A minibinder for endoribonuclease YbeY

A phenylalanine projects from a helix of YbeY, with an exposed strand on one side and a group of arginines on the other. This alphaproteobacterial endoribonuclease is the target of an 80-residue minibinder. All structures and effects on binding described here come from prediction, and none from experiment.

Target sequence: MQAIPSSGEPNRQGDVSILLTDDATIARLNADHRGKSGPTNVLSFPAHESAQDWLGDIAIAHGVVMREADERSIAPRDHLIHLLIHGFLHLHGYDHIDDEDAERMEAIERRALARLDIADPYAVGGRMND

Starting binder: MRYPPTVIRYRRDGRPVVVEEARRDDDDPEILDIAVVLAELFEEILDEDDRPAARDVRVRVTIERTPDGLVITLVLERLR

The binder lays its first helix across the target's phenylalanine, F88, and pairs its third strand with the target's strand from V16 to L20. Replacements are always in the binder. Each mutant is made from, and compared with, the current lead, initially the starting design.

1. L38N+L70Y+V75E+L76F alters L38, which rests on target F88, and strand residues L70, paired with target L20, V75, against target D15, and L76, grazing target G14, D15 and L55. The mutant ranks lower and cannot be docked reliably. An amide against F88 or an acid beside D15 could be responsible.

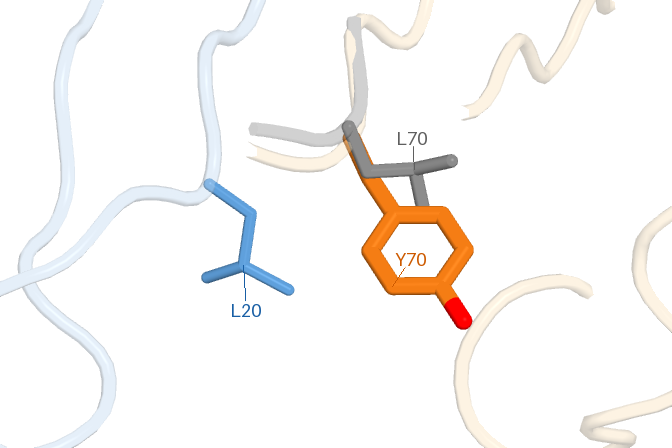
L70Y near target L20, with the old side chain gray, the new one orange and the target's residues blue. Here and below, any dashes link polar atoms that lie close in one sampled model; some don't hold up in repeat predictions, and the text doesn't count them.

2. I45V+E48K shortens I45, which meets target F88, L89 and H92, and reverses the charge of E48, salt-bridged to target R111. The ranking is essentially unchanged, and the lead stays. Valine retains only H92 and lysine finds no lasting partner, so the lost contacts appear dispensable in this setting.

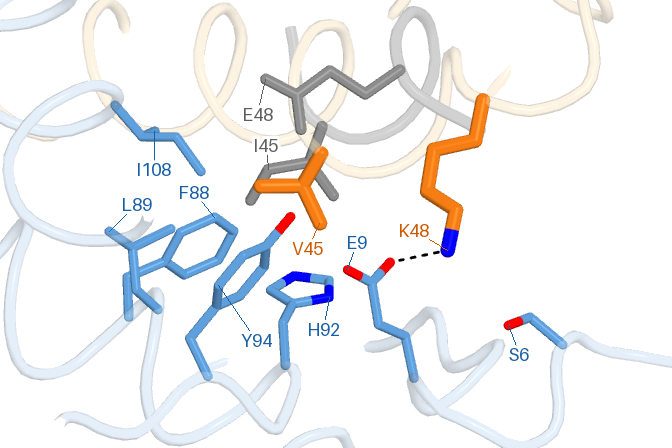
I45V and E48K with target F88, L89, H92 and I108.

3. L38H+I45V changes L38 and I45, both in contact with target F88. A large predicted loss follows, with no dependable placement of the binder. Since I45V was tolerated in mutant 2, suspicion falls on the histidine, a polar ring where leucine offered F88 a hydrocarbon surface.

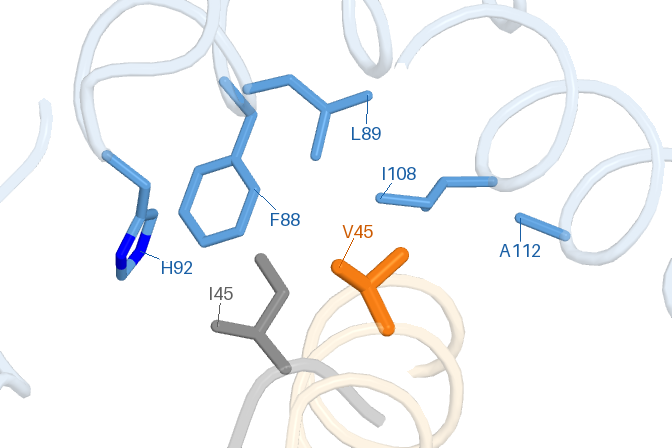
I45V near target F88, L89 and H92.

4. F42T+R78S removes the ring of F42 from target F88 and trims R78, which brushes target N11 and Q13. The mutant scores level with the current lead and is not adopted. Neither new residue holds a contact, suggesting that F42 contributes little as it stands.

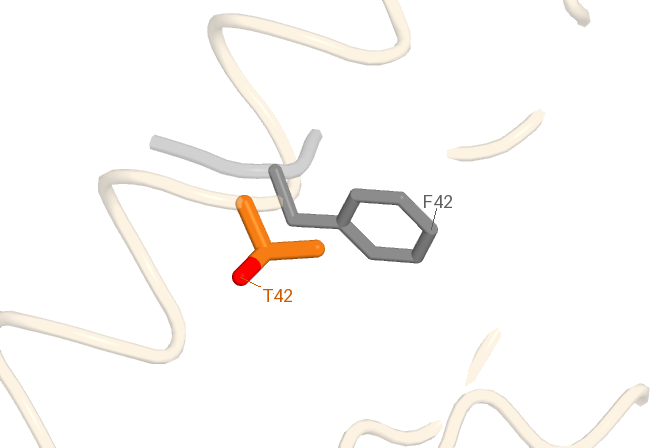
F42T with the old binder laid onto the new pose and no target residue near enough to draw.

5. R12E+I34R+D49L+D68N replaces R12, I34 and D49, which touch target R115, L84 and P10 respectively, and D68, which engages target T21, T25 and R28. The calculation strongly disfavors it and finds no reliable complex. Forcing an arginine against the hydrophobic L84 is one plausible cause among several.

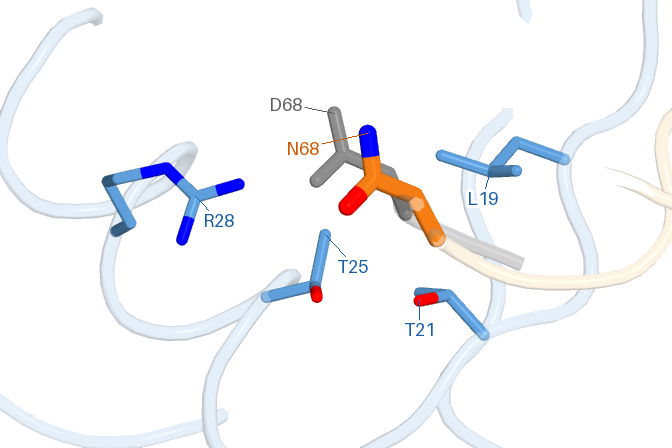
D68N with target T21, T25 and R28.

6. E30D+I45E+L46V+L70F involves E30, against target R77; I45, on target F88, L89 and H92; L46, without a partner; and L70, paired with target L20. It scores below the current lead. D30 forms a salt bridge to R77, V46 reaches target Q13 and F70 keeps the pairing, but E45 only skims target H92 and Y94. A carboxylate probably suits this largely nonpolar patch poorly.

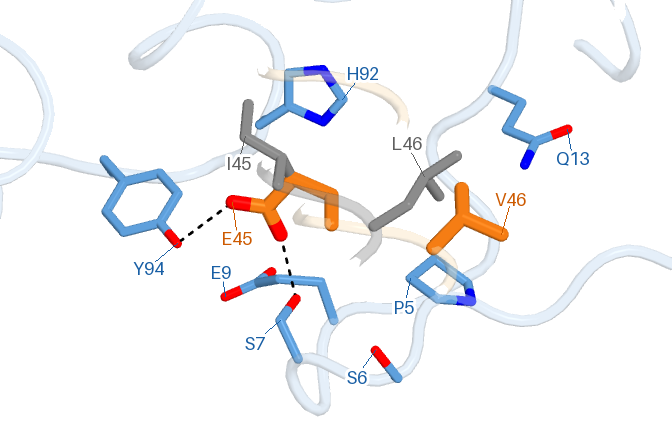
I45E and L46V with target Q13, H92 and Y94.

7. E30W+D68L+I72V+L74W changes E30 beside target R77, D68 at target T21, T25 and R28, and I72 and L74, paired with target I18 and V16. The combination is predicted to diminish binding. The backbone hydrogen bonds survive and W30 adds target L80, but L68 gives up T25 and R28, V72 no longer reaches target L20, and binder I45 leaves F88. Strand pairing apparently cannot make up for looser side-chain packing.

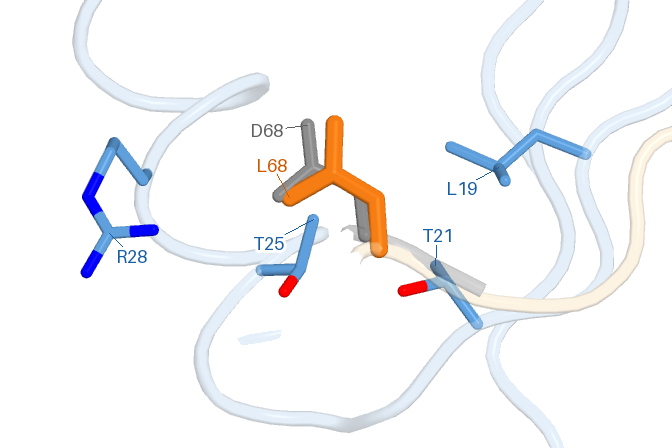
D68L with target T21, T25 and R28.

8. F42Y+E48R adds a hydroxyl to F42, which lies on target F88, and reverses E48, the partner of target R111. The result is a predicted gain, and this mutant becomes the current lead. Y42 hydrogen-bonds to the backbone of target G14 while contacting F88 and H92; binder L74 now reaches F88, and L76 meets target Q13 and G14. R48 has no steady partner, so a tyrosine linking the target's helix and strand is the likelier explanation, though it is not tested alone.

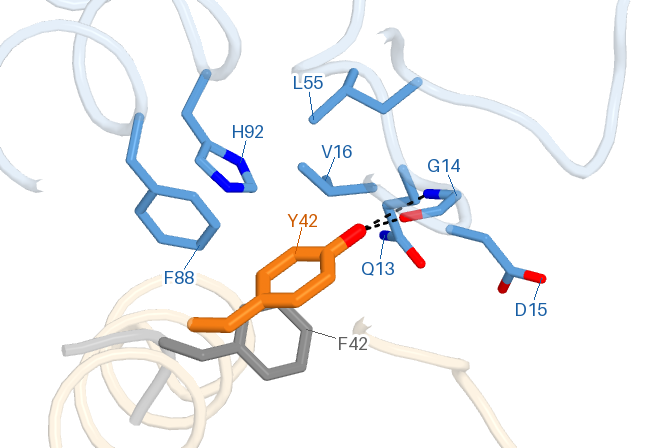
F42Y with target G14, F88 and H92.

9. D33A+R48K+I72N+L74M alters the unengaged D33 and R48, along with I72, paired with target I18, and L74, paired with target V16 and touching F88. It ranks far lower. The binder adopts another pose, in which none of the new residues keeps a contact. Asparagine, a poor strand former, may undermine the pairing.

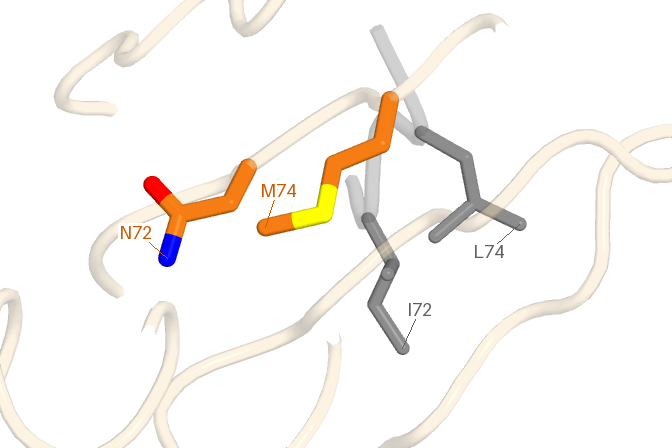
L74M and I72N with the old binder laid onto the new pose and no target residue within drawing range.

10. Y42V+R51L+T73Y+L76K replaces Y42 at target G14, F88 and H92, R51 at target N11, T73 loosely beside target V16 and S17, and L76 along target Q13 to D15. The calculation disfavors the mutant. In a different pose, V42 meets target L84 and L51 target H62, while Y73 and K76 hold nothing. Losing both residues that touch G14 may release this end of the interface.

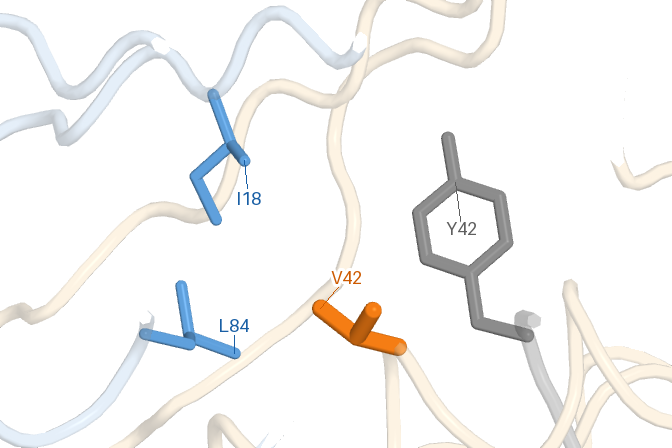
Y42V near target I18 and L84, with the old binder laid onto the new pose.

11. E30D+E40Q+R51L+D68N changes E30 and E40, salt-bridged to target R77 and R115, R51, against target N11, and D68, whose backbone bonds to target T21. These replacements are predicted to boost binding, and all are carried forward. N68 keeps the T21 bond and binder I34 gains target L80, but the other new residues lack stable partners. The contacts do not explain the gain, although those salt bridges seem not to be essential.

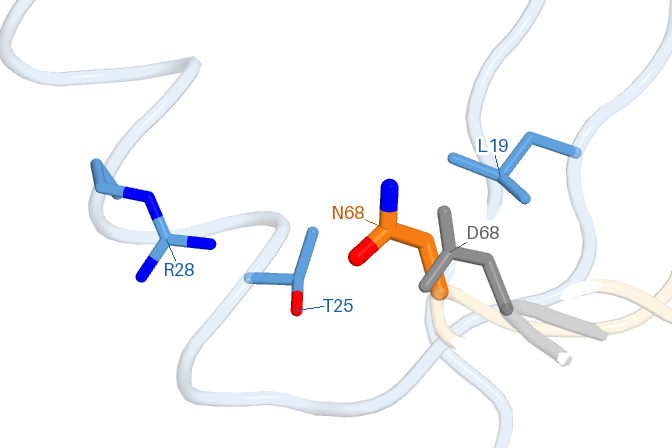
D68N with target L19, T25 and R28.

12. D49R+R78V exchanges residues that have no persistent contact in the current lead. The mutant ranks lower. Both positions remain unengaged, and binder L70 and L74 even gain contacts with target L20 and I18, so the interface offers no evident reason.

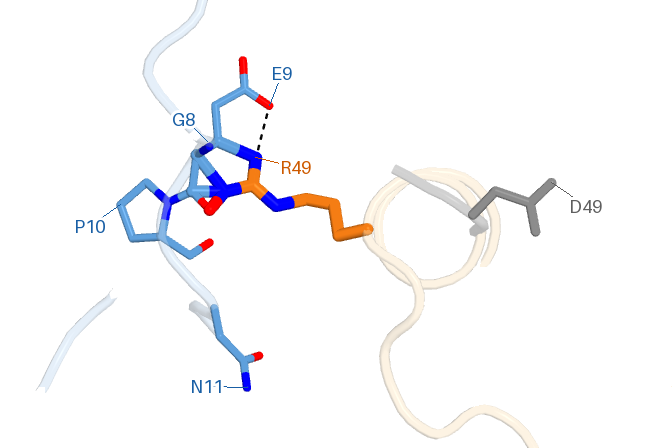
D49R near target G8 to N11, with the old binder laid onto the new pose.

13. V71L+R78V enlarges V71, which lightly touches target S17, I18 and L19, and again replaces the free R78. It scores far below the current lead. L71 stays as marginal as before, V78 grazes target Q13, and binder L46 loses Q13. These changes hardly account for the drop; removing a strand-favoring valine might contribute, as might R78V, shared with mutant 12.

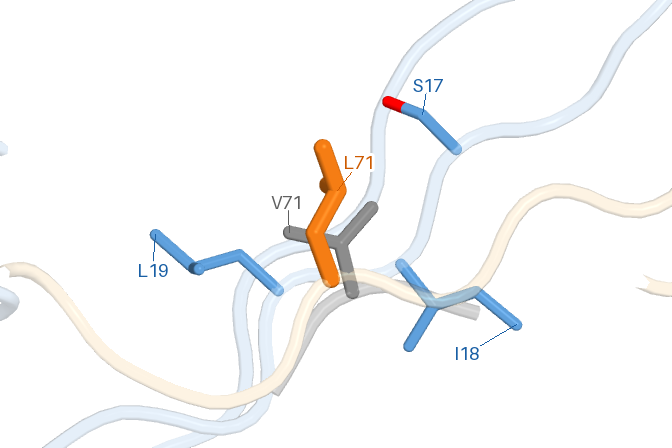
V71L alongside target S17, I18 and L19.

14. T62D+L76F changes T62, in the second strand and without a target partner, and L76, which touches target Q13 and G14 and bonds to the backbone of D15. The predicted loss is large. F76 only skirts target G14 to V16 and binder L46 loses Q13, although binder V37 and L41 gain target I85 and L89. Aspartate may disturb the binder's own sheet and leave the ring poorly seated.

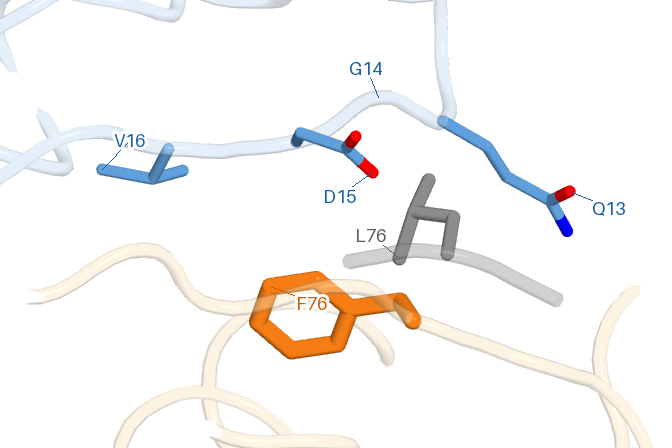
L76F with target Q13 to V16.

15. V37P+L76P puts prolines at V37, which rests on target L116, and L76, along target Q13 to D15. Predicted binding is sharply diminished. The binder docks differently, with neither proline engaged. Proline lacks a backbone amide hydrogen, so it probably disrupts the helix, the strand or both.

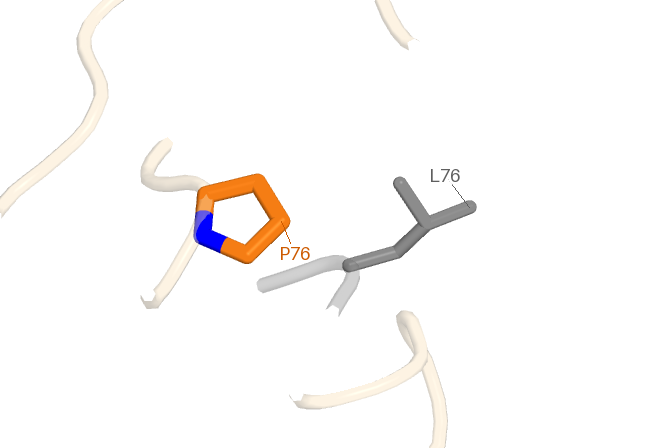
L76P with the old binder laid onto the new pose and no target residue close enough to show.

16. Y42L+R48G+L70F+L76F replaces Y42 at target G14, F88 and H92, R48 near the like-charged target R111, L70 paired with target L20, and L76 along target Q13 to D15. The mutant ranks much lower, and its placement is too uncertain to interpret. Leucine cannot supply the tyrosine's hydrogen bond, and glycine may fray the helix.

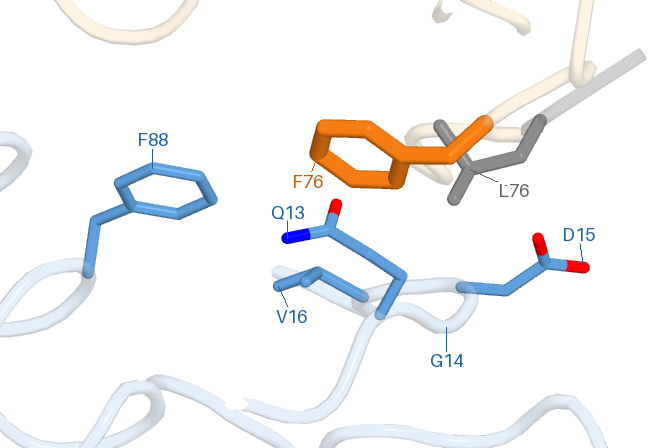
L76F with target Q13 to V16 and F88.

17. Y42R+E44A+A54S+V75L alters Y42 at target G14, F88 and H92, E44 in a salt bridge with target R115, the unengaged A54, and V75 against target D15. It is heavily disfavored by the calculation. The pose shifts: R42 merely brushes target Q13, A44 meets target A112, and L75 stays on D15. Giving up the aromatic link and the salt bridge together is a likely cause.

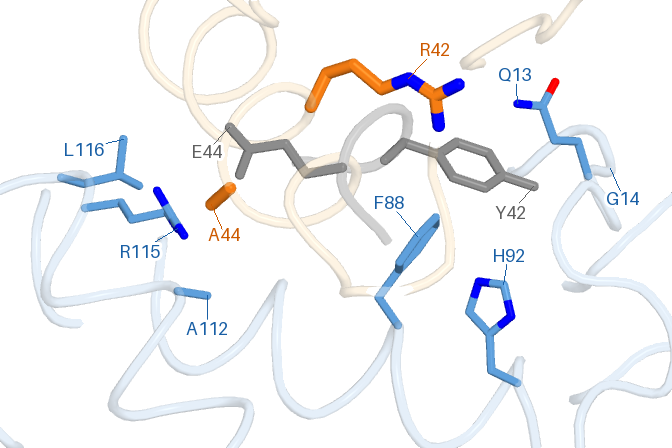
Y42R and E44A with target Q13, F88, H92, A112 and R115.

18. I45G+R48L strips the side chain from I45, on target F88 and H92, and removes the charge of R48 near target R111. A steep predicted loss results, without a trustworthy pose. Unlike the valine tolerated earlier, glycine leaves nothing to cover this patch and tends to destabilize helices, which may outweigh any relief of repulsion.

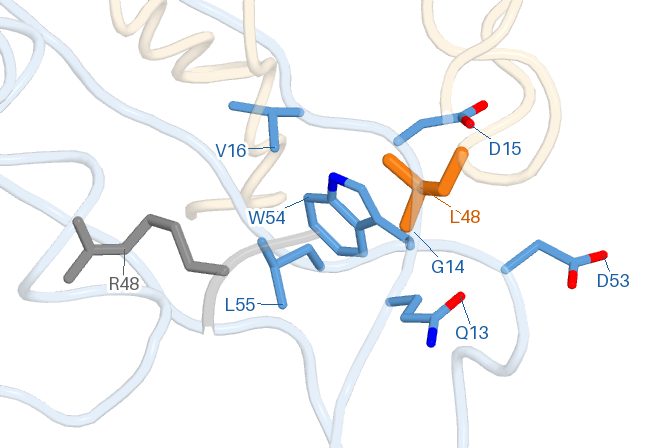
R48L near target Q13 to V16 and D53 to L55, with the mutant laid onto the earlier design's pose.

19. D50G+L76F changes D50, a loop residue without a partner, and L76, along target Q13 to D15. The mutant scores above the current lead and replaces it. F76 pairs its backbone with target G14 and sets its ring among target V16, L55 and F88. Binder Y42 loses its G14 bond but gains L55, while binder Q40 and L41 reach target R115 and L89. G50 makes no contact, but its flexibility may help the ring settle. Since L76F also appears in mutants 1, 14 and 16, its value seems to depend on the accompanying replacements.

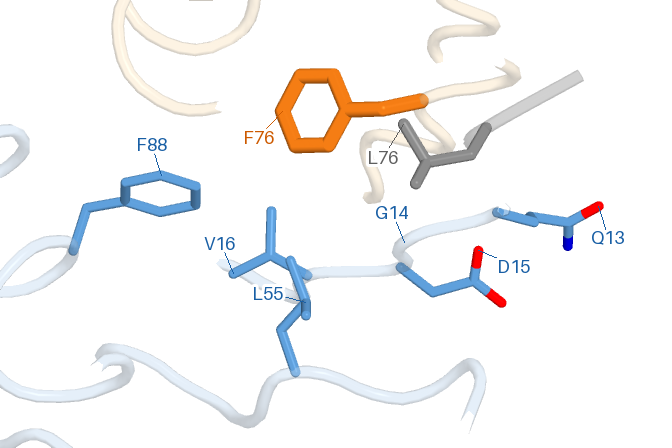
L76F with target G14, V16, L55 and F88.

Mutant 19 is the best design overall. It carries E30D+E40Q+F42Y+E48R+D50G+R51L+D68N+L76F, ranks far higher than the start and has a confidently predicted interface.

Final binder: MRYPPTVIRYRRDGRPVVVEEARRDDDDPDILDIAVVLAQLYEEILDRDGLPAARDVRVRVTIERTPNGLVITLVFERLR

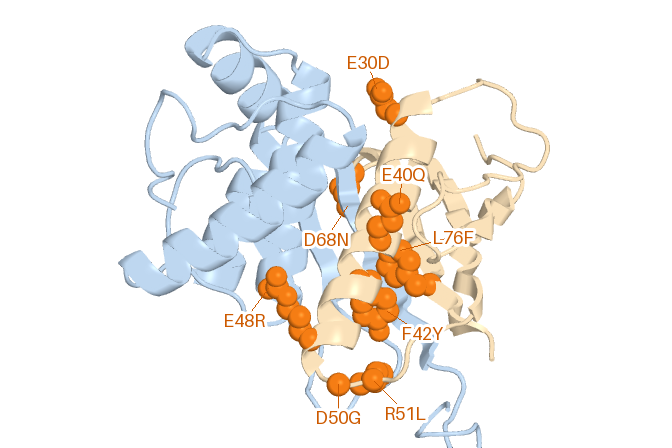
The final complex, with the target pale blue, the binder pale orange and side chains that differ from the start as orange spheres.

The predictions favor a hydrophobic enclosure around target F88, built from binder L38, L41, Y42, I45 and F76. Tyrosine is preferred at 42, and phenylalanine at 76 when accompanied by G50; both rings also reach target L55. Nonpolar I34 and V37 extend the surface to target L84, A112 and L116. Alongside it, the models favor an unbroken strand, with hydrophobic L70, I72, L74 and F76 paired to target L20, I18, V16 and G14, and the backbone of N68 bonded to target T21.

At the rim, binder D30 and D33 form salt bridges with target R77, and E44 with target R111 and R115. Charge matching appears secondary, however, since the favored design drops other salt bridges and tolerates R48 near R111. The calculations argue against polar or charged residues at 34, 38 and 72, an acid or glycine at 45, prolines in the contacting helix and strand, and possibly aspartate within the binder's sheet. Because these replacements are all tested in combination, each preference remains an inference.